A binder for this site on shikimate kinase from a Saprospiraceae bacterium faced a mixed surface, with greasy and aromatic side chains lying beside charged ones. It had to cover the nonpolar parts without burying polar groups that lacked a partner. Nothing was measured in a lab: every structure and outcome below was computed.

Target sequence: MAKLGLNRHIFIVGPAASGKTVLGQHLCEKFGFNWIDLDSRLENLVGMNIPEYWQSEGEQAFRIQEREVLLDCMHQTPSLITVGGGCPCFFINMSLMIQYACIHLHSEAPLLFKRLQLQGNRPLYQSMNFLDFETLYNSRQKFYNRAQYRLNNVSDLDYLFQQGKEIITQILNR

Starting sequence of the 63-residue minibinder: MSRIDRLRALLREFGAKLGEKGFQRYMEMPDEDDAEDLSEEDREIFRAILRLVRQIPEDDDDD

Computed backbone of the complex, before any changes:
């Protein structure tokens, strides 16, 4: 297997349920990159899952912890880093991530809403109606749109993975 | 002290002075001139944060 070494971090951002983790895992397996999932790293650090932490400590504590874990990830060897949907929207997190290569994994609001209702495992979206979801979704686009690269999840995983590989190749050639 | 460590310290200091909500307000501004309602001391911290964020892509620490 020919591995392509990273000389800088690559971030994948986008709304919850957009497929960031699935894409990130696939790309890391394909290219041999070190993979960091920021939410998983945060859960390991605090010793509980995010819904439990949110319920116990609240959103403010979660966002501060998320920022701290992001900064810790930047100390690691260059990696592909997938982040939670809210991460780009707080503090200077997106301003930091765009200093590296940053990919916005875009999905349409109705598709994401349906996925989130079926999953039922995200504290922010529990019992949210579509109008409230769409308002939040739209308010977050300004952060995601700061990414240098955009990839649209249009429902076909093979297409998504192929487009992801092309973007990675562009990033590696720059 | 690495650039990341210096940035962490400044972010904690700025957040402690302004609280999370106040901090978020100023970090959404693209320009330090938009932070005119900060004290001069807090504005200097804000400038230091912006400078450190912009220095990361130069890769000086990776040499």
């Amino acid at each position: 297997m020919a591995k392509l070494g990273l000389n800088r971090h690559i971030f994948i951002v986008g709304p919850a349920a957009s497929g960031k983790t699935v894409l990130g895992q696939h790309l890391c397996e394909k290219f041999g990159f070190n993979w960091i999932d920021l939410d998983s790293r945060l859960e390991n650090l605090v010793g509980m899952n995010i819904p439990e932490y949110w319920q116990s400590e609240g959103e403010q504590a979660f966002r501060i912890q998320e920022r701290e874990v992001l900064l810790d990830c930047m100390h690691q060897t260059p990696s592909l880093i997938t982040v939670g949907g809210g991460c780009p929207c707080f503090f200077i997190n997106m301003s930091l991530m765009i200093q590296y290569a940053c990919i916005h994994l875009h999905s349409e609001a109705p598709l994401l809403f349906k996925r989130l209702q079926l999953q039922g495992n995200r504290p922010l979206y529990q019992s949210m109606n579509f109008l409230d979801f769409e308002t939040l979704y739209n308010s977050r686009q300004k952060f995601y749109n700061r990414a240098q690269y955009r990839l649209n999840n249009v429902s076909d995983l093979d297409y998504l993975f192929q487009q992801g590989k092309e973007i990675i190749t562009q990033i590696l050639n720059r | 002290m690495s650039r990341i460590d210096r940035l962490r310290a400044l972010l904690r200091e700025f957040g402690a002075k302004l609280g999370e909500k106040g901090f978020q307000r100023y970090m959404e501004m693209p320009d330090e001139d938009d932070a005119e309602d900060l004290s001069e001391e807090d504005r200097e911290i804000f400038r230091a944060i912006l400078r450190l964020v912009r220095q990361i892509p130069e890769d000086d620490d990776d040499d």

Each mutant was compared with the reference, the best design up to that point, beginning with the starting sequence. Swaps always refer to binder residues.

## Mutant 1: F23I and V53M

My guess from the prediction was that F23I with V53M weakened binding. In helix 2, F23 had rested against target F91; in helix 4, V53 had met target S95, L96 and Q99. The mutant traded an aromatic ring for a branched chain and lengthened the valine. It could not be placed reliably on the target, so neither swap could be singled out. Both were dropped.

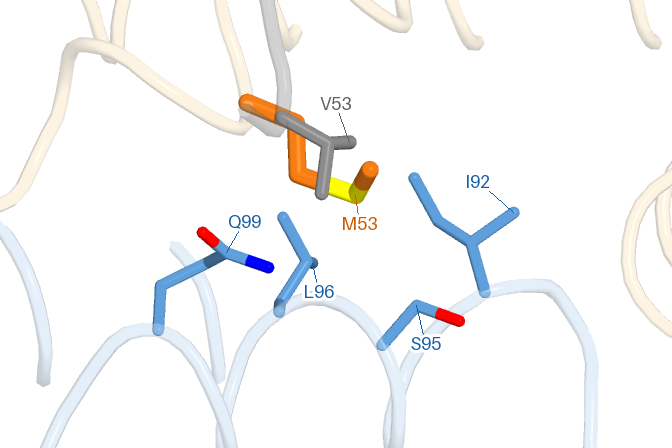
V53M near target I92, S95, L96 and Q99, with the old side chain gray, the new one orange and target residues blue. These views use one predicted model apiece and draw its polar contacts as dashes; only those that persist from model to model count as bonds in the text.

## Mutant 2: L11Q

The L11Q mutant's predicted affinity rose far above the reference. This helix 1 position touched target R67 and I92 both before and after, but the binder shifted. F23 gained target Q60 and I64, Y26 gained target F91, and E20 left target Q60. Glutamine's polar tip may have suited the charged arginine better than leucine did, although the new pose could also have contributed. L11Q became the reference.

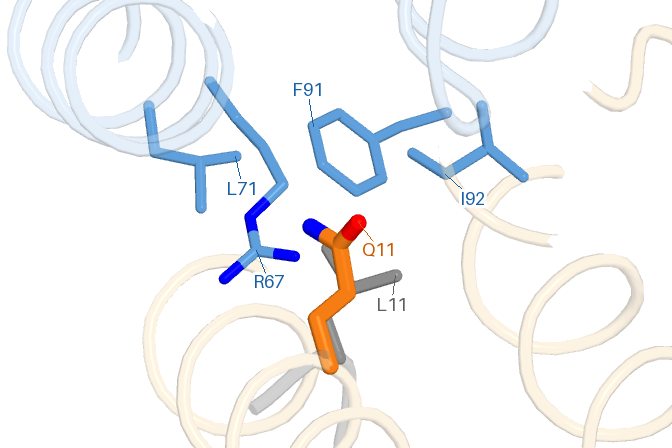
L11Q with target R67, L71, F91 and I92.

## Mutant 3: D5L

For D5L, the computed binding outlook was strongly negative. D5, in helix 1, had hydrogen-bonded to target H75. Leucine cannot make that bond, and no dependable pose emerged, suggesting that this polar contact helped anchor the helix. D5 was retained.

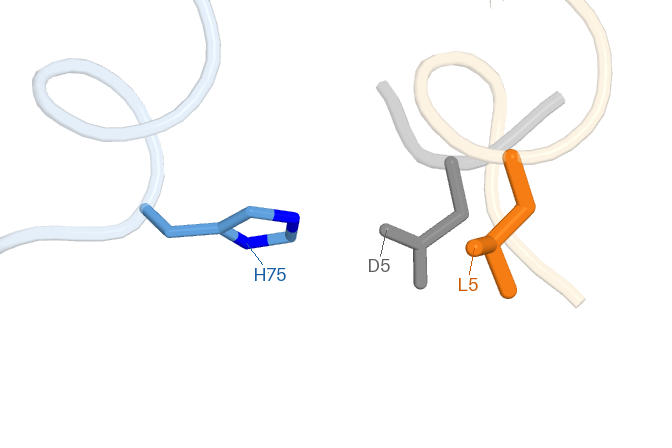
D5L beside target H75, with the mutant laid onto the earlier design's pose.

## Mutant 4: R8N and F23L

R8N with F23L was predicted to weaken binding greatly. R8, in helix 1, had formed salt bridges with target E68 and D72 and leaned on L71, while F23 had covered target Q60, I64 and F91. The swaps removed a charge and a ring together, and the binder's placement became uncertain. The loss could not be apportioned, and the reference stood.

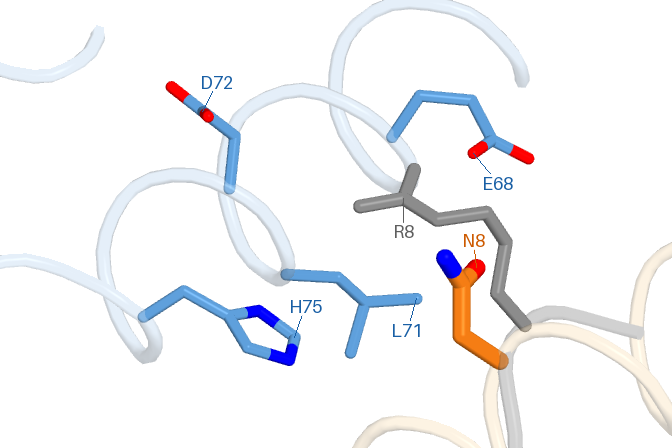
R8N with target E68, L71, D72 and H75.

## Mutant 5: F23E

The F23E mutant's modelled affinity climbed above the reference. Glutamate gave up the ring's contacts with target Q60 and F91, kept I64, and formed a salt bridge with R67. Binder Y26 also reached target R67, and M27 replaced E28 against target F90. Pairing the arginine's charge was plausibly worth more than the lost aromatic packing. F23E was carried forward.

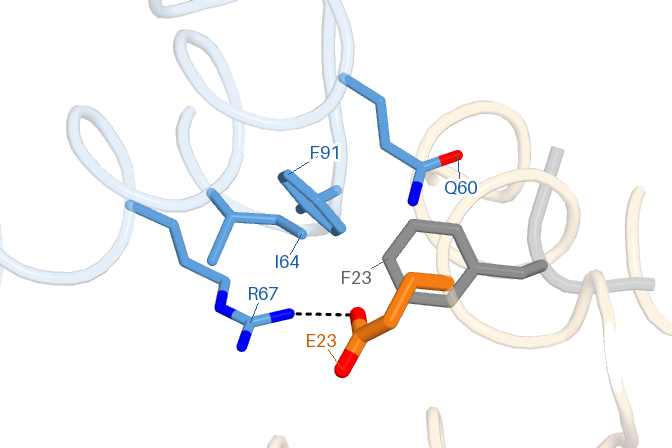
F23E with target Q60, I64, R67 and F91.

## Mutant 6: Q11N

Q11N had a sharply negative predicted outlook. Asparagine carries the same amide on a chain one carbon shorter. It still touched target R67 but no longer reached I92, and binder Y26 lost target R67. Since leucine had touched both and also trailed glutamine, the position seemed to need reach and polarity together. Q11 stayed.

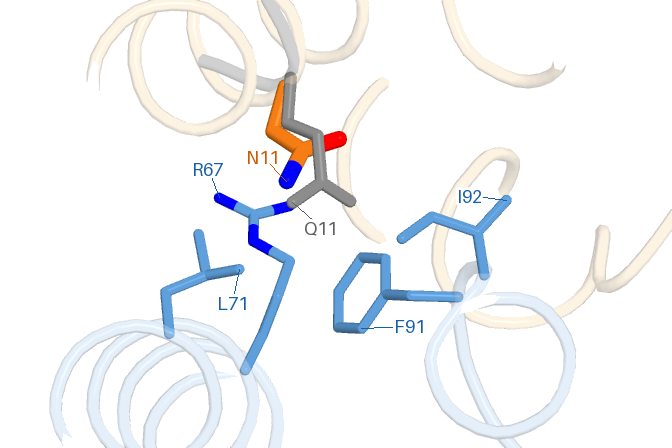
Q11N with target R67, L71, F91 and I92.

## Mutant 7: D5L and R54Y

My guess from the model was that D5L with R54Y weakened binding severely. R54, in helix 4, had only grazed target Q99, while D5L again removed the hydrogen bond to target H75. No trustworthy pose resulted. D5L alone had done likewise, so little could be learned about the tyrosine, except that it offered no rescue. Neither was kept.

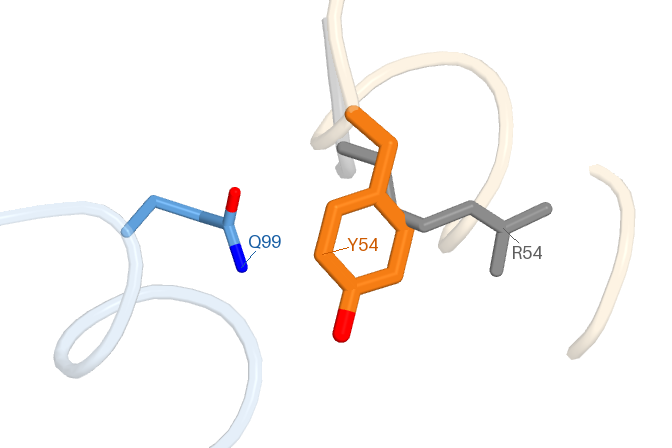
R54Y near target Q99.

## Mutant 8: I4M and E23R

With I4M and E23R, predicted affinity sank far below the reference. I4, in helix 1, had nestled against target L71, M74 and H75, and E23 had paired with target R67. The new complex was too uncertain to read. An arginine facing R67 would be expected to repel it, but the longer, flexible methionine could not be ruled out as a cause. Both were discarded.

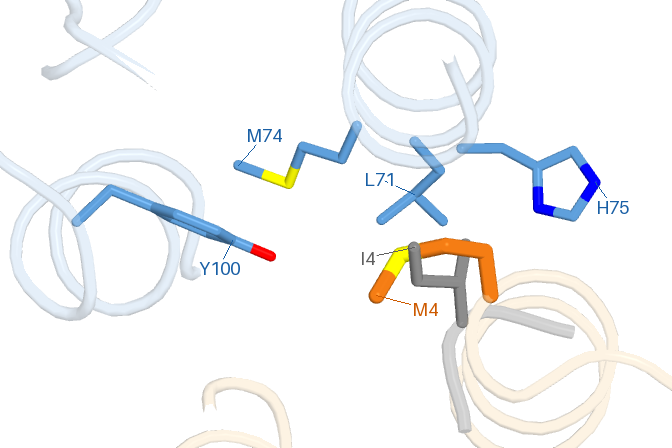
I4M with target L71, M74, H75 and Y100.

## Mutant 9: P30H and P57T

For these two loop swaps, P30H and P57T, the modelled binding outlook was positive. P30 had touched target F143; histidine kept that contact, added F90 and hydrogen-bonded to the backbone of F91. T57 met target Q99 and Y100, as proline had. Binder I56 gained target Q99, while L50 lost target I92. A ring able to both pack and hydrogen-bond made histidine the more obvious explanation, but it was never tested alone. Both swaps entered the reference.

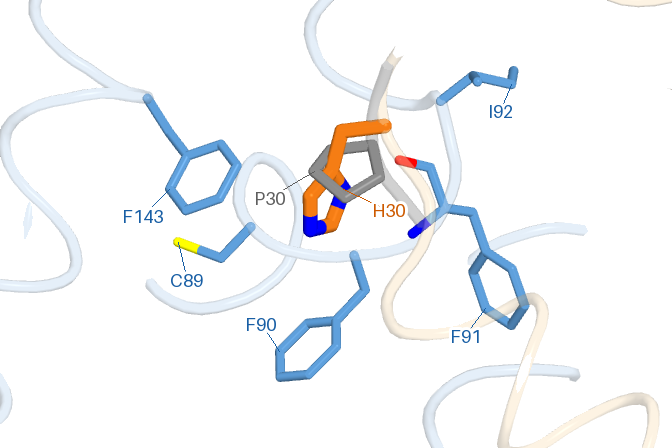
P30H with target C89, F90, F91, I92 and F143.

## Mutant 10: I4V

I4V was predicted to leave binding about unchanged. Valine, one carbon smaller, held on to target L71 and H75 but lost M74. A smaller branched hydrophobe apparently covered enough of this patch. With no clear gain, I4 remained.

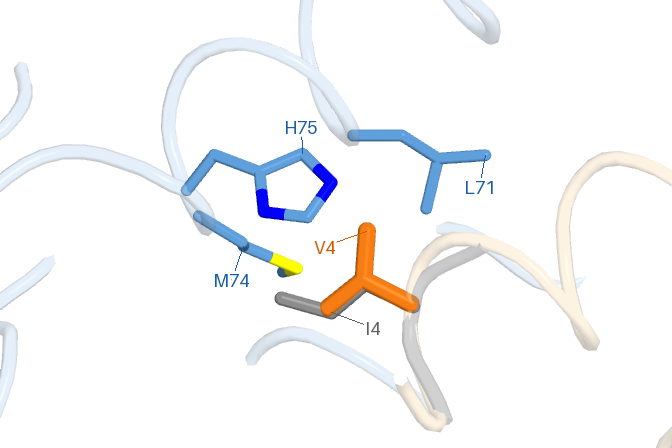
I4V with target L71, M74 and H75.

## Mutant 11: I4V and Y26L

With I4V and Y26L, computed affinity stayed roughly level with the reference. This time valine retained target L71, M74 and H75, so its earlier loss of M74 was not a consistent feature. In helix 2, leucine kept tyrosine's contact with target F91 but lost R67, suggesting that an aromatic ring was optional there. The reference was unchanged.

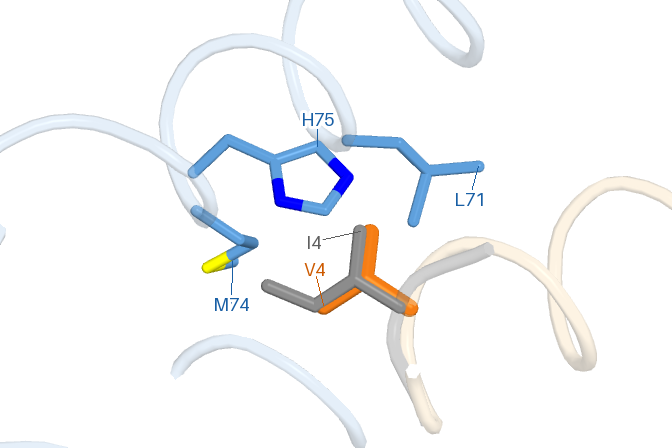
I4V, from the double mutant, with target L71, M74 and H75.

## Mutant 12: R8N

For R8N alone, the predicted outlook was neutral. Asparagine still touched target L71 but gave up the salt bridges to E68 and D72. Exposed ion pairs often contribute little because water competes for them, which may have applied here. The result cast suspicion on F23L in mutant 4, though the reference had changed in between. R8 was kept.

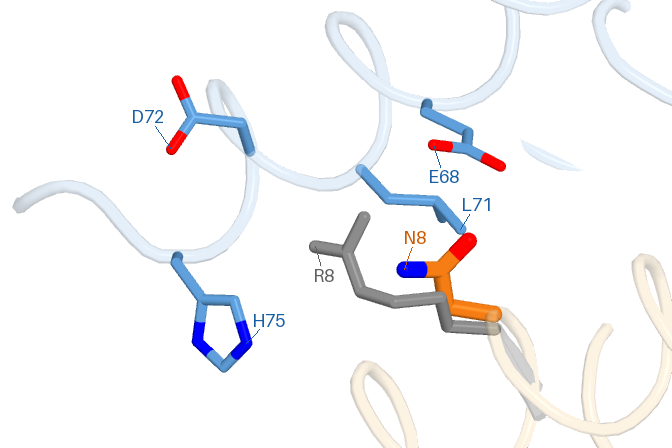
R8N, as a single swap, with target E68, L71, D72 and H75.

## Mutant 13: F46M

My guess from the computation was that F46M made little difference to binding. In helix 4, F46 had lain against target I92. Methionine only brushed it, but binder L50 came into contact with I92 and perhaps compensated. The swap was not adopted.

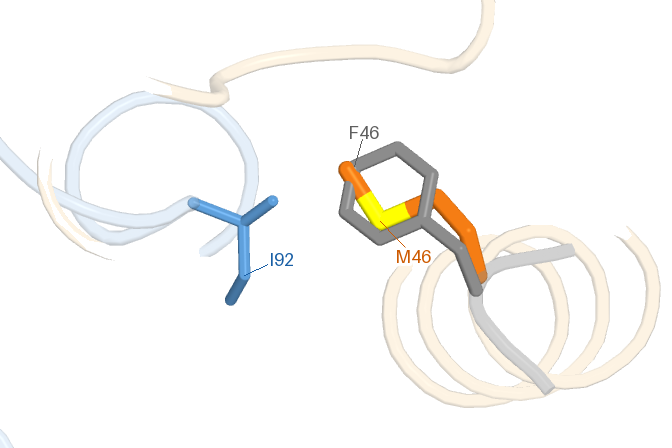
F46M beside target I92.

## Mutant 14: Y26F

The Y26F mutant's expected affinity remained about level with the reference. Removing the hydroxyl cost the contact with target R67 and preserved the one with F91. This agreed with Y26L: touching the arginine from position 26 seemed dispensable. It also pointed to the shortened residue 11 as the likelier trouble in mutant 6. Y26 stayed.

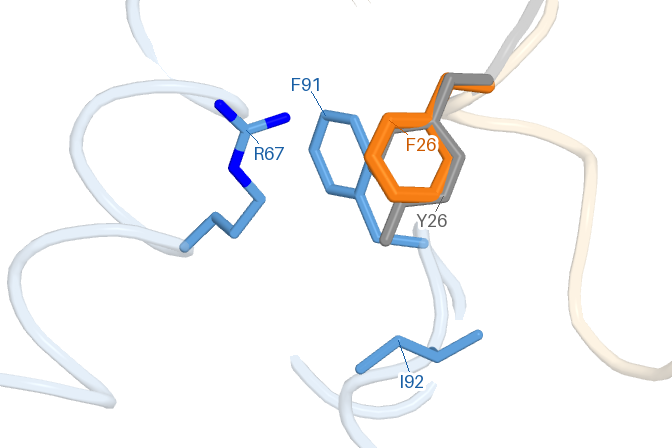
Y26F with target R67, F91 and I92.

## Mutant 15: R12D and I56F

For R12D with I56F, the computed binding outlook was negative. In helix 1, R12 had paired with target E68; aspartate paired with R67 instead, but brought a like charge close to E68. In helix 4, phenylalanine kept target L96 and Y100 and exchanged Q99 for M74. Binder R8 also lost target D72, and Q11 lost target I92. Repulsion, added bulk or both could have disturbed the fit. Neither swap was retained.

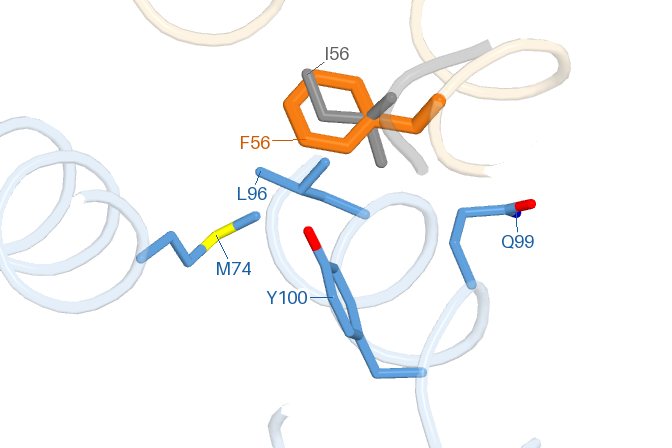
I56F with target M74, L96, Q99 and Y100.

## Mutant 16: E23Q and V53F

E23Q with V53F was predicted to weaken binding greatly. Neutral glutamine lost target I64 and the R67 salt bridge, touching Q60 instead, and the backbone of binder Q24 hydrogen-bonded to Q60. Phenylalanine kept valine's contacts with target I92, S95 and L96 and added Q99, but Q11 again lost target I92. The missing charge or the larger ring may have been responsible. Both swaps were dropped.

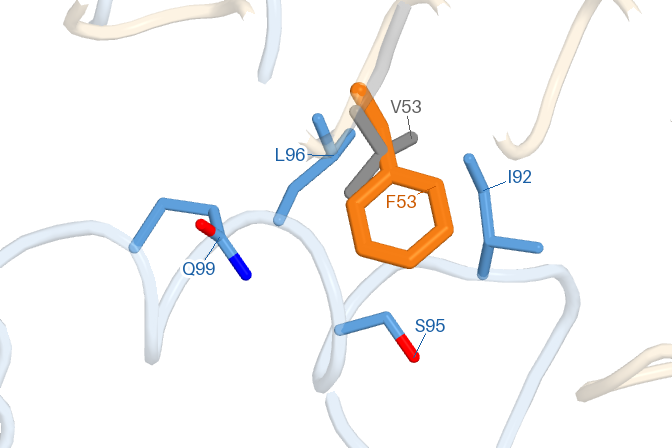
V53F with target I92, S95, L96 and Q99.

## What the target asked of a binder

The best design was mutant 9, carrying L11Q, F23E, P30H and P57T. Its interface was confidently modelled, and its predicted binding was far better than the start's.

Final sequence: MSRIDRLRALQREFGAKLGEKGEQRYMEMHDEDDAEDLSEEDREIFRAILRLVRQITEDDDDD

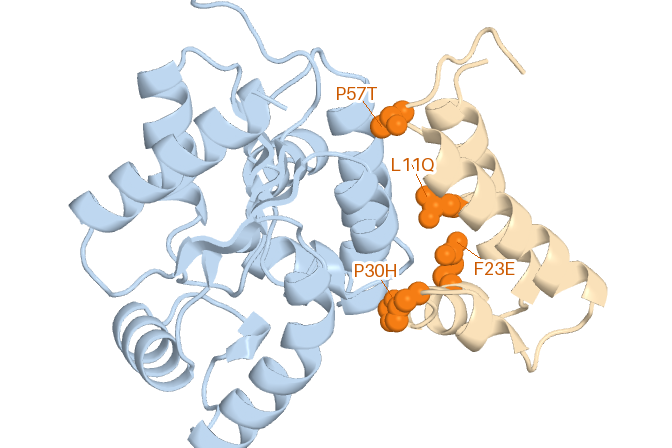
The final complex, with the target pale blue, the binder pale orange and side chains that differ from the start as orange spheres.

The predictions most clearly favored glutamine at binder position 11, spanning target R67 and I92, glutamate at 23 to pair with R67, and aspartate at 5 to hydrogen-bond with H75. H30 and T57 were favored as a pair, with H30 joining M27 against the target's F90–F91 loop.

Nonpolar packing came from binder I4 and L7 near target L71, and from V53 and I56 around target L96. Position 4 tolerated valine, 8 asparagine, 26 leucine or phenylalanine, and 46 methionine, all without predicted gain.

The predictions argued against leucine at 5, and against a shorter or purely greasy side chain at 11. More tentatively, since these swaps were only tested in pairs, they disfavored removing or reversing the charge at 23, placing an acid at 12 beside target E68, and enlarging 53 or 56.